A glutamine on a helix sits at the heart of this site on a Deinococcus PsbP C-terminal domain-containing protein. The starting nanobody surrounds it with hydrogen bonds from two binding loops, CDR1 and CDR3. Every structure and outcome here is a computational prediction, and none comes from an assay.

Target: MKTLHGWTVAAALTLASTALGATFTDKANGFSVTPPAGWNRGNVQGVAVIYGSPTKVDGFTPNVNVAVETLPGTISLTEYGRAGDVQFVKAIPGAKKVSSVRSTLGGYPAISQVYTGTVQGHALYFTQTFAVVGKRAYVLTGTTTPARASMLAPQMAAFVKSFRVLR

Starting nanobody: QVQLQESGGGLVQPGGSLRLSCAASGRISSDNISSWFRQAPGKEREFVATATDRDDKIFYADSVQGRFTVSRDNAKNTVYLQMNSLKPEDTAVYYCAILTMKNPSVPRRYWGQGTQVTVSS

Backbone model:
Amino acid sequence: MKTLHGWTVAAALTLASTALGATFTDKANGFSVTPPAGWNRGNVQGVAVIYGSPTKVDGFTPNVNVAVETLPGTISLTEYGRAGDVQFVKAIPGAKKVSSVRSTLGGYPAISQVYTGTVQGHALYFTQTFAVVGKRAYVLTGTTTPARASMLAPQMAAFVKSFRVLR
Amino acid sequence: QVQLQESGGGLVQPGGSLRLSCAASGRISSDNISSWFRQAPGKEREFVATATDRDDKIFYADSVQGRFTVSRDNAKNTVYLQMNSLKPEDTAVYYCAILTMKNPSVPRRYWGQGTQVTVSS
């Protein structure tokens, strides 16, 4: 007679969630966003908000930020993206656009794209998601090294998902 | 805060010339990319020309190559677009845009308000 061994359920816990910090609201620029938990808010001219990782990578601080541009006239999302490609790729030595896909940001049509390039001696990985909302462009950027891109990806995805346009 | 102002637009006959200026107010870092875009009524905004500050490279859209010339006066924070042999299809609002990369994680782009160019007989 075979004895039944107990059913053993080995559950592999997948740590898929990214912890988030406190929500930031910018009424003047009409958005809110929630940073990765434990990231430090910085003060950098030219962005509405920036958060740096507590851990440096090869002397570089991984970061996420929100930039807001005031747009003259009417520009489509596609043409805004083309303008950015002309300028951004030419500004960064060795720049390469790795990917570009349609997405959403705060419920608006968006483009999500990845660049790599060398800036100030750092090989960097840039992930961006941007949308045109009325006379504004919202640009969310995550920056790290290519070797750390897989660590940034879920944090950037949560950052983008948290973004809301305020009424 | 940096503001850009275009000037030099106007009405001109086919075959004529205009010189556009884009003057920046405020501090702009030395590592910038200056671009001209244009938008005709009912059309999407399209690229015209780009000049890089670092290495003096200049790029033109095919439709303006050989007719338009970009130059800059860094002491005046001004970029110029010389437009020669103008055609009716060059009729548009012309915008300048400057991208600064002082902090590579924080590219900043500024747009001018635009200047109208009308090429009509």

That glutamine is the target's Gln87. Numbering is sequential along each chain, with no antibody scheme. Each candidate makes substitutions in the baseline, the best binder so far.

## Candidate 1: position 105

We begin with alanine in place of Ser105, a CDR3 residue that hydrogen-bonds to target Asn63 and Asn65. Under this substitution, the predicted interface becomes far weaker. No reliable pose emerges, perhaps because the serine hydroxyl anchors this loop arrangement.

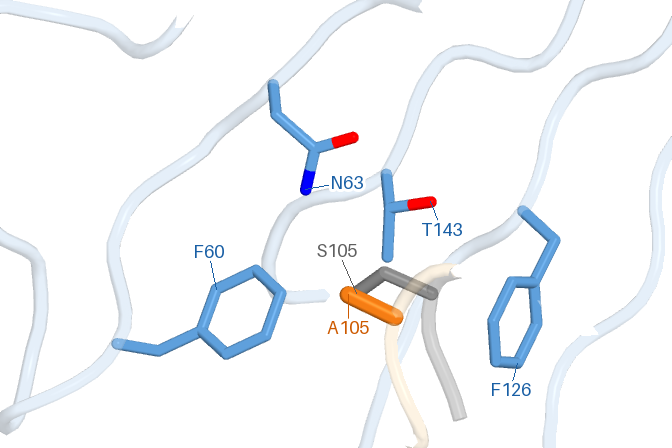
Alanine (orange) in place of Ser105 (gray), with target Phe60, Asn63 and Phe126 in blue. In every panel, a dashed line is a polar contact in that particular model; the discussion ignores those that don't recur across predictions.

## Candidate 2: position 105

Phenylalanine in place of Ser105 brings a ring to the same polar spot. If it is applied, predicted binding drops sharply. The complex cannot be modelled confidently; the missing hydroxyl and added bulk may both matter.

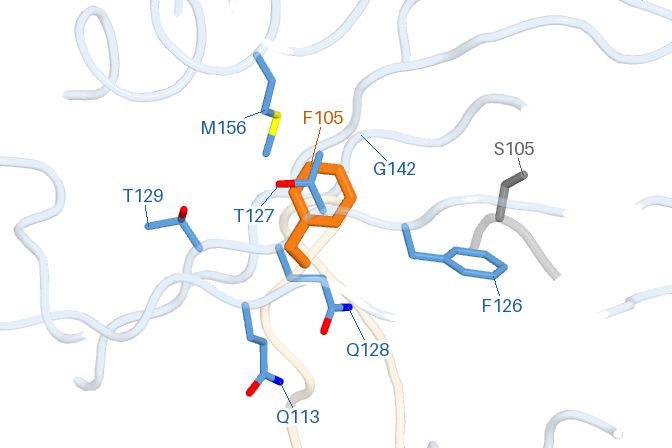
Phenylalanine at 105, overlaid on the earlier pose near target Phe126 and Gln128.

## Candidate 3: positions 33, 35, 108

Next come aspartate in place of Ile33, asparagine in place of Ser35 and lysine in place of Arg108. The first two originals, in CDR1, hold target Gln87; the CDR3 arginine touches Gly46. Calculations indicate that the trio strongly disfavors complex formation. No trustworthy pose remains to explain why.

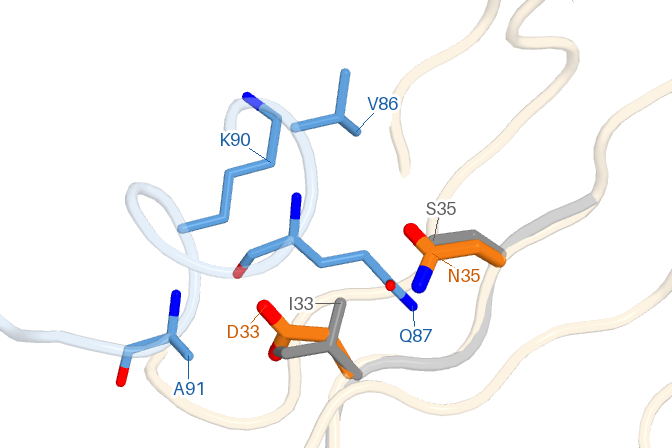
Aspartate at 33 and asparagine at 35, overlaid on the earlier pose near target Gln87.

## Candidate 4: positions 31, 33, 102

This candidate has isoleucine in place of Asp31, valine in place of Ile33 and leucine in place of Lys102. Asp31 has no steady partner, Ile33 meets target Gln87, Lys90 and Ala91, and CDR3's Lys102 grazes Gln120. Carrying all three, the binder is greatly improved in predicted binding and becomes the baseline.

Leu102 settles against target Val44 and Gly46, Val33 keeps the old packing, and Ile31 stays unengaged. Binder Ser105 loses its hydrogen bonds, while binder Arg54 reaches target Lys90 and Pro93. The new nonpolar contact plausibly helps, though this candidate cannot apportion credit.

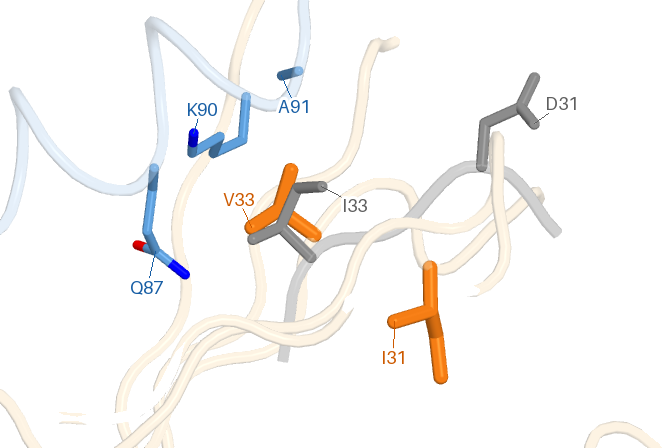
Valine at 33 and isoleucine at 31, with target Gln87, Lys90 and Ala91.

## Candidate 5: positions 27, 35, 54

Here we have glutamine in place of Arg27, asparagine in place of Ser35 and isoleucine in place of Arg54. CDR1's Arg27 is unengaged, Ser35 bonds to target Gln87, and CDR2's Arg54 to the target's Lys90 backbone. Placed in the baseline, these shift predicted binding very unfavorably. There is no dependable pose, but disrupted hydrogen bonds could contribute.

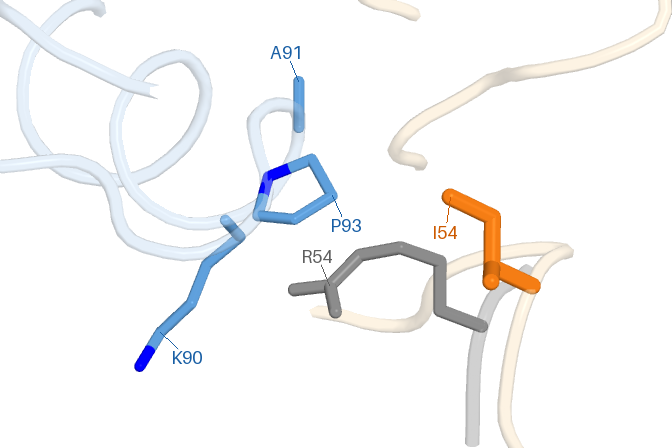
Isoleucine at 54, overlaid on the earlier pose near target Lys90 and Pro93.

## Candidate 6: positions 102, 106, 109

CDR3 takes serine in place of Leu102, isoleucine in place of Val106 and tryptophan in place of Arg109. On the target, the leucine covers Val44, the valine brushes Val47, and the arginine forms a salt bridge with Glu69. Under these substitutions, the modelled interface becomes much weaker. No convincing pose appears, possibly because nonpolar packing and a charge pair go together.

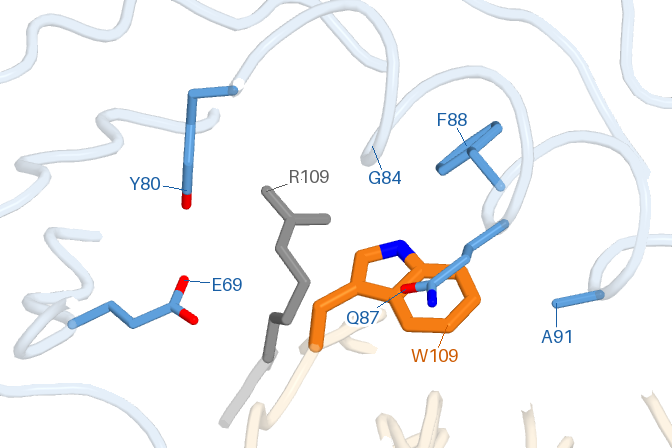
Tryptophan at 109, with target Glu69 and Tyr80.

## Candidate 7: position 105

Glycine in place of Ser105 removes a side chain that now only skims target Phe60, Val119, Leu124 and Phe126. If it is applied, predicted binding stays about flat, and the baseline stands. The glycine backbone bonds to target Thr143, and the hydroxyl seems dispensable in this setting.

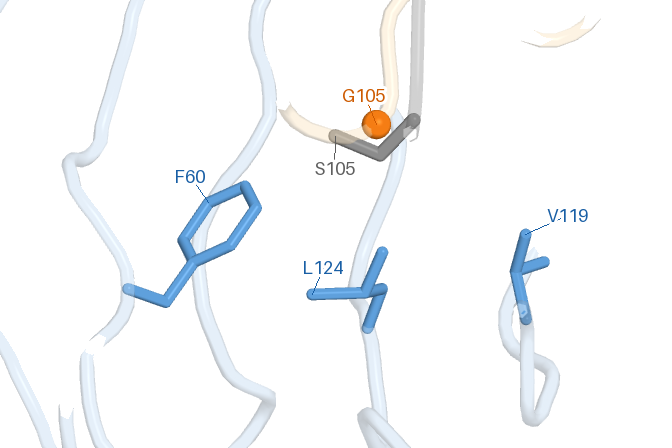
Glycine at 105, with target Phe60, Val119 and Leu124.

## Candidate 8: position 102

Alanine in place of Leu102 shortens the side chain lying against target Val44 and Gly46. Calculations indicate that this strongly disfavors complex formation. Alanine makes no lasting contact, suggesting that this patch needs leucine's nonpolar reach.

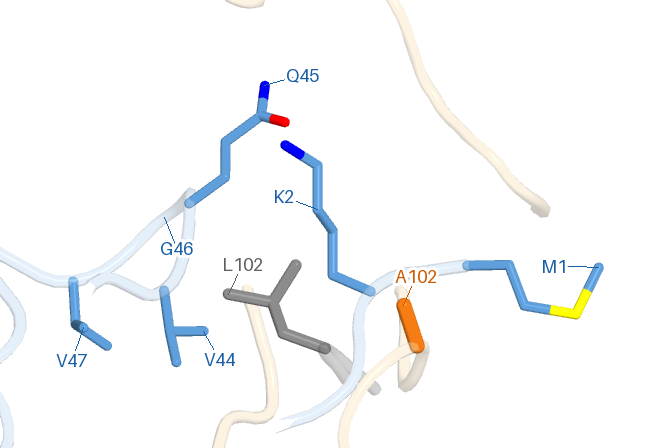
Alanine at 102, with target Val44 and Gly46.

## Candidate 9: position 109

Tyrosine in place of Arg109 changes the residue that pairs with target Glu69 and hydrogen-bonds to Tyr80. Carrying it, the binder is severely impaired in predicted binding. The ring touches target Glu69, Gly84 and Gln87 but keeps neither polar interaction, so packing apparently cannot replace them.

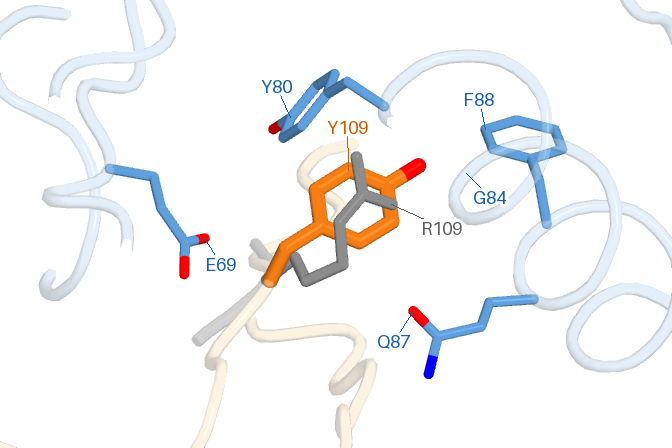
Tyrosine at 109, with target Glu69, Tyr80 and Gln87.

## Candidate 10: position 105

Alanine in place of Ser105 returns, this time with the serine lying loosely by target Val119 and Phe126. Placed in the baseline, it shifts predicted binding favorably and is carried forward.

Ala105 nestles against both residues, and its backbone bonds to target Gln120, as does binder Asn103. The same substitution was very costly in the starting design. The likely difference is that serine has since lost its polar partners, leaving nonpolar surroundings that suit a methyl group.

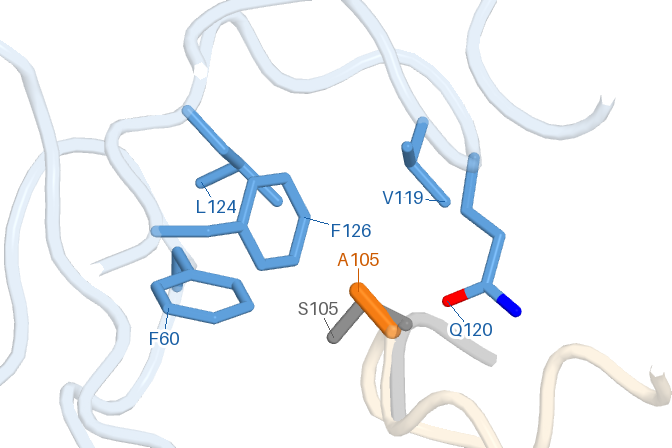
Alanine at 105, with target Val119, Gln120 and Phe126.

## Candidate 11: positions 52, 53, 107

CDR2 gets arginine in place of Thr52 and serine in place of Asp53, and CDR3 leucine in place of Pro107. The threonine touches target Lys90, the aspartate nothing steadily, and the proline Phe88. Under these substitutions, the predicted interface becomes neither stronger nor weaker, and none is kept. Arg52 bonds to the target's Lys90 backbone and Leu107 adds target Ile92, but losses elsewhere may offset this.

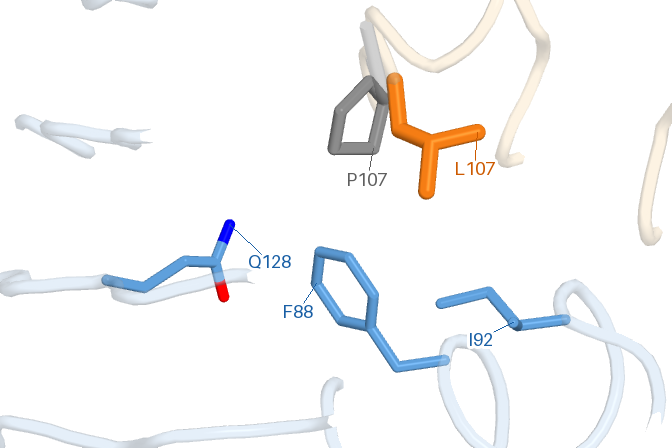
Leucine at 107, with target Phe88 and Ile92.

## Candidate 12: positions 33, 59, 109

Now come threonine in place of Val33, aspartate in place of CDR2's Phe59 and serine in place of Arg109. The first two originals touch target Lys90; the arginine pairs with Glu69. If these are applied, predicted binding goes down. Thr33 bonds to target Ala91 and Asp59 pairs with Lys90, perhaps too little compensation for Ser109 offering Glu69 only a hydrogen bond.

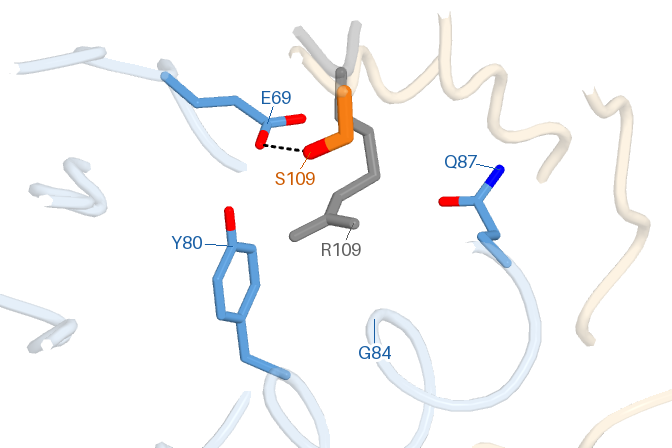
Serine at 109, with target Glu69 and Tyr80.

## Candidate 13: position 99

Tyrosine in place of Leu99 enlarges a CDR3 residue resting on target Gln87 and Phe88. Calculations indicate that this heavily disfavors complex formation. Tyrosine also reaches target Ala91, but the binder shifts, losing hydrogen bonds to Thr74 and Gln120. The ring is probably too bulky here.

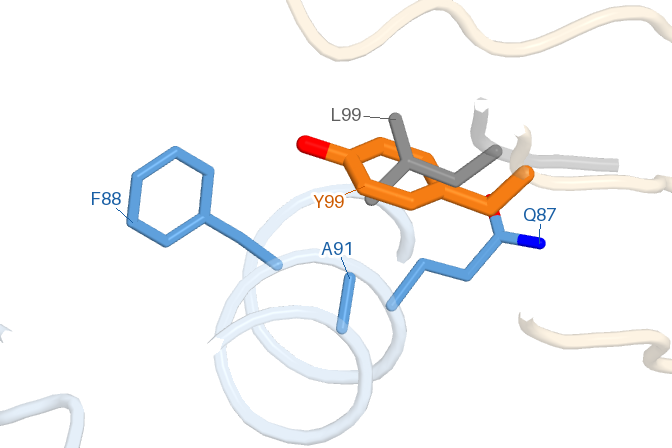
Tyrosine at 99, with target Gln87, Phe88 and Ala91.

## Candidate 14: positions 99, 103, 105

CDR3 receives glycine in place of Leu99, glutamine in place of Asn103 and glycine in place of Ala105. Their target partners include Phe88, Gln120 and Phe126, respectively. Carrying these, the binder is essentially unchanged in predicted binding, so the baseline stays. The glycines form backbone bonds to target Gln87 and Thr143, possibly balancing lost packing, while Gln103 makes only glancing contact.

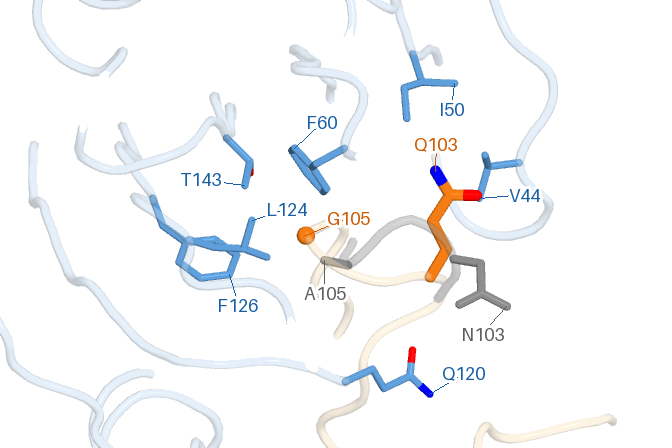
Glycine at 105 and glutamine at 103, with target Val44, Gln120 and Thr143.

## Candidate 15: position 108

Histidine in place of Arg108 alters a residue now hydrogen-bonded to the target backbone at Gly46 and Val68. Placed in the baseline, it shifts computed binding sharply for the worse. Histidine still touches Gly46 but makes neither bond, probably for lack of reach.

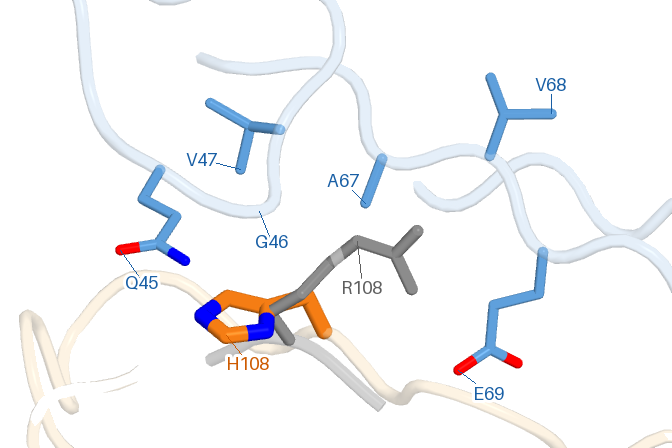
Histidine at 108, with target Gly46 and Val68.

## Candidate 16: position 54

Valine in place of Arg54 swaps the side chain resting on target Pro93. Under this substitution, the predicted interface becomes far weaker. No credible pose results, and that single contact does not explain so large an effect.

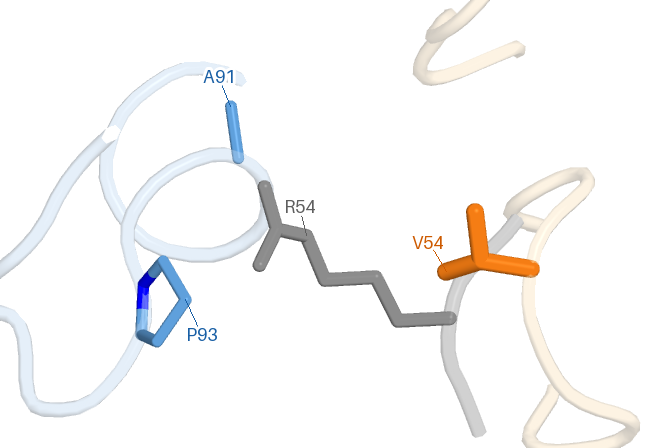
Valine at 54, overlaid on the earlier pose near target Ala91 and Pro93.

## Candidate 17: position 104

Glycine in place of Pro104 changes a CDR3 residue that just brushes target Val44, Phe60, Asn63 and Gln120. If it is applied, predicted binding stays roughly level, and proline is retained. Glycine also hardly meets the target, suggesting that this position contributes little.

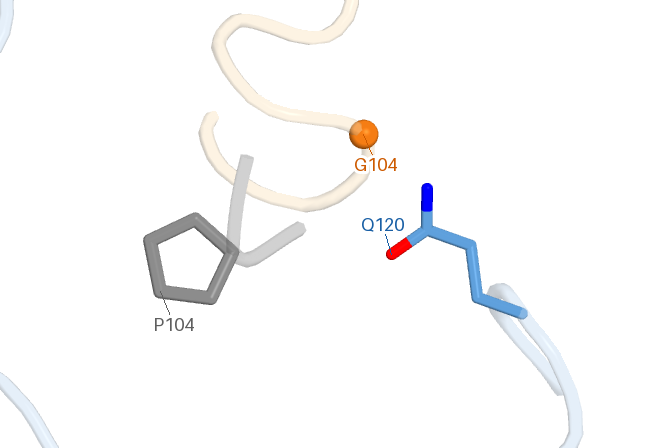
Glycine at 104 near target Gln120, with the old binder overlaid on the new pose.

## Candidate 18: positions 27, 102, 105

This candidate combines tyrosine in place of Arg27, phenylalanine in place of Leu102 and asparagine in place of Ala105. On the target, the arginine grazes Gln45, the leucine covers Val44, and the alanine meets Val119 and Phe126. Calculations indicate that the set strongly disfavors complex formation.

Tyr27 and Phe102 touch target Gln45, and Asn105 moves to target Phe60 and Leu124. Positions 102 and 105 both lose backbone bonds to target Gln120, so the larger residues may unseat the loop.

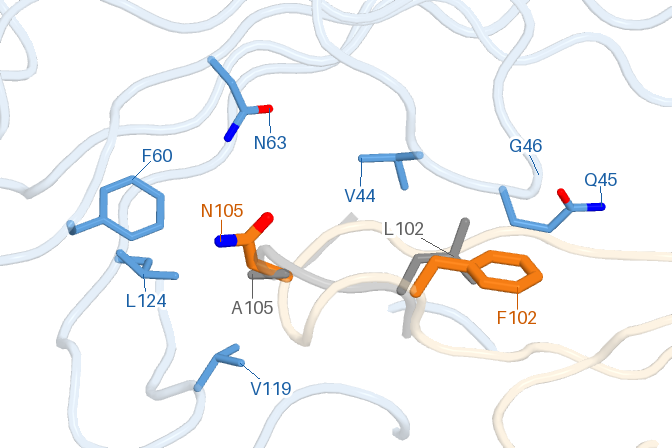
Asparagine at 105 and phenylalanine at 102, with target Gln45, Phe60 and Leu124.

## What this target wants

The best design is candidate 10, with Ile31, Val33, Leu102 and Ala105. Its interface is confidently modelled, and its predicted binding far exceeds the starting nanobody's.

Final nanobody: QVQLQESGGGLVQPGGSLRLSCAASGRISSINVSSWFRQAPGKEREFVATATDRDDKIFYADSVQGRFTVSRDNAKNTVYLQMNSLKPEDTAVYYCAILTMLNPAVPRRYWGQGTQVTVSS

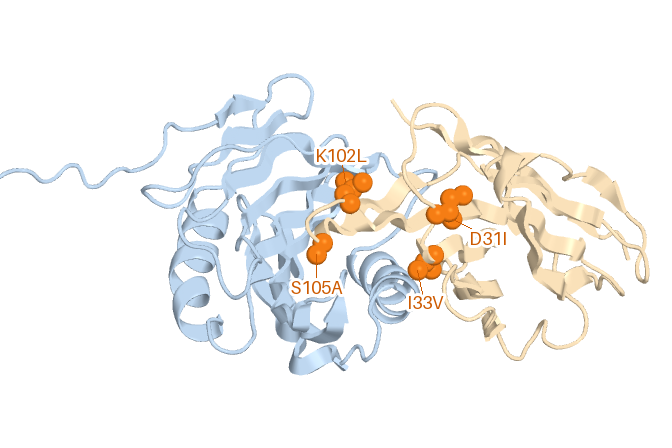
The final complex, with the target pale blue, the binder pale orange and substituted side chains as orange spheres.

The predictions favor a binder that surrounds target Gln87 with Val33, Ser35 and Leu99, supported by framework packing from Phe37, Phe47 and Trp111. They favor arginine at three binder positions: 109 for target Glu69 and Tyr80, 108 for the target backbone, and, for less clear reasons, 54 beside target Pro93.

In CDR3, they favor leucine's nonpolar reach at 102 and a small residue at 105, with alanine preferred once it faces target Val119 and Phe126. Position 104 tolerates glycine. They argue against replacing those arginines, trimming Leu102, or putting an aromatic ring at 99 or 105.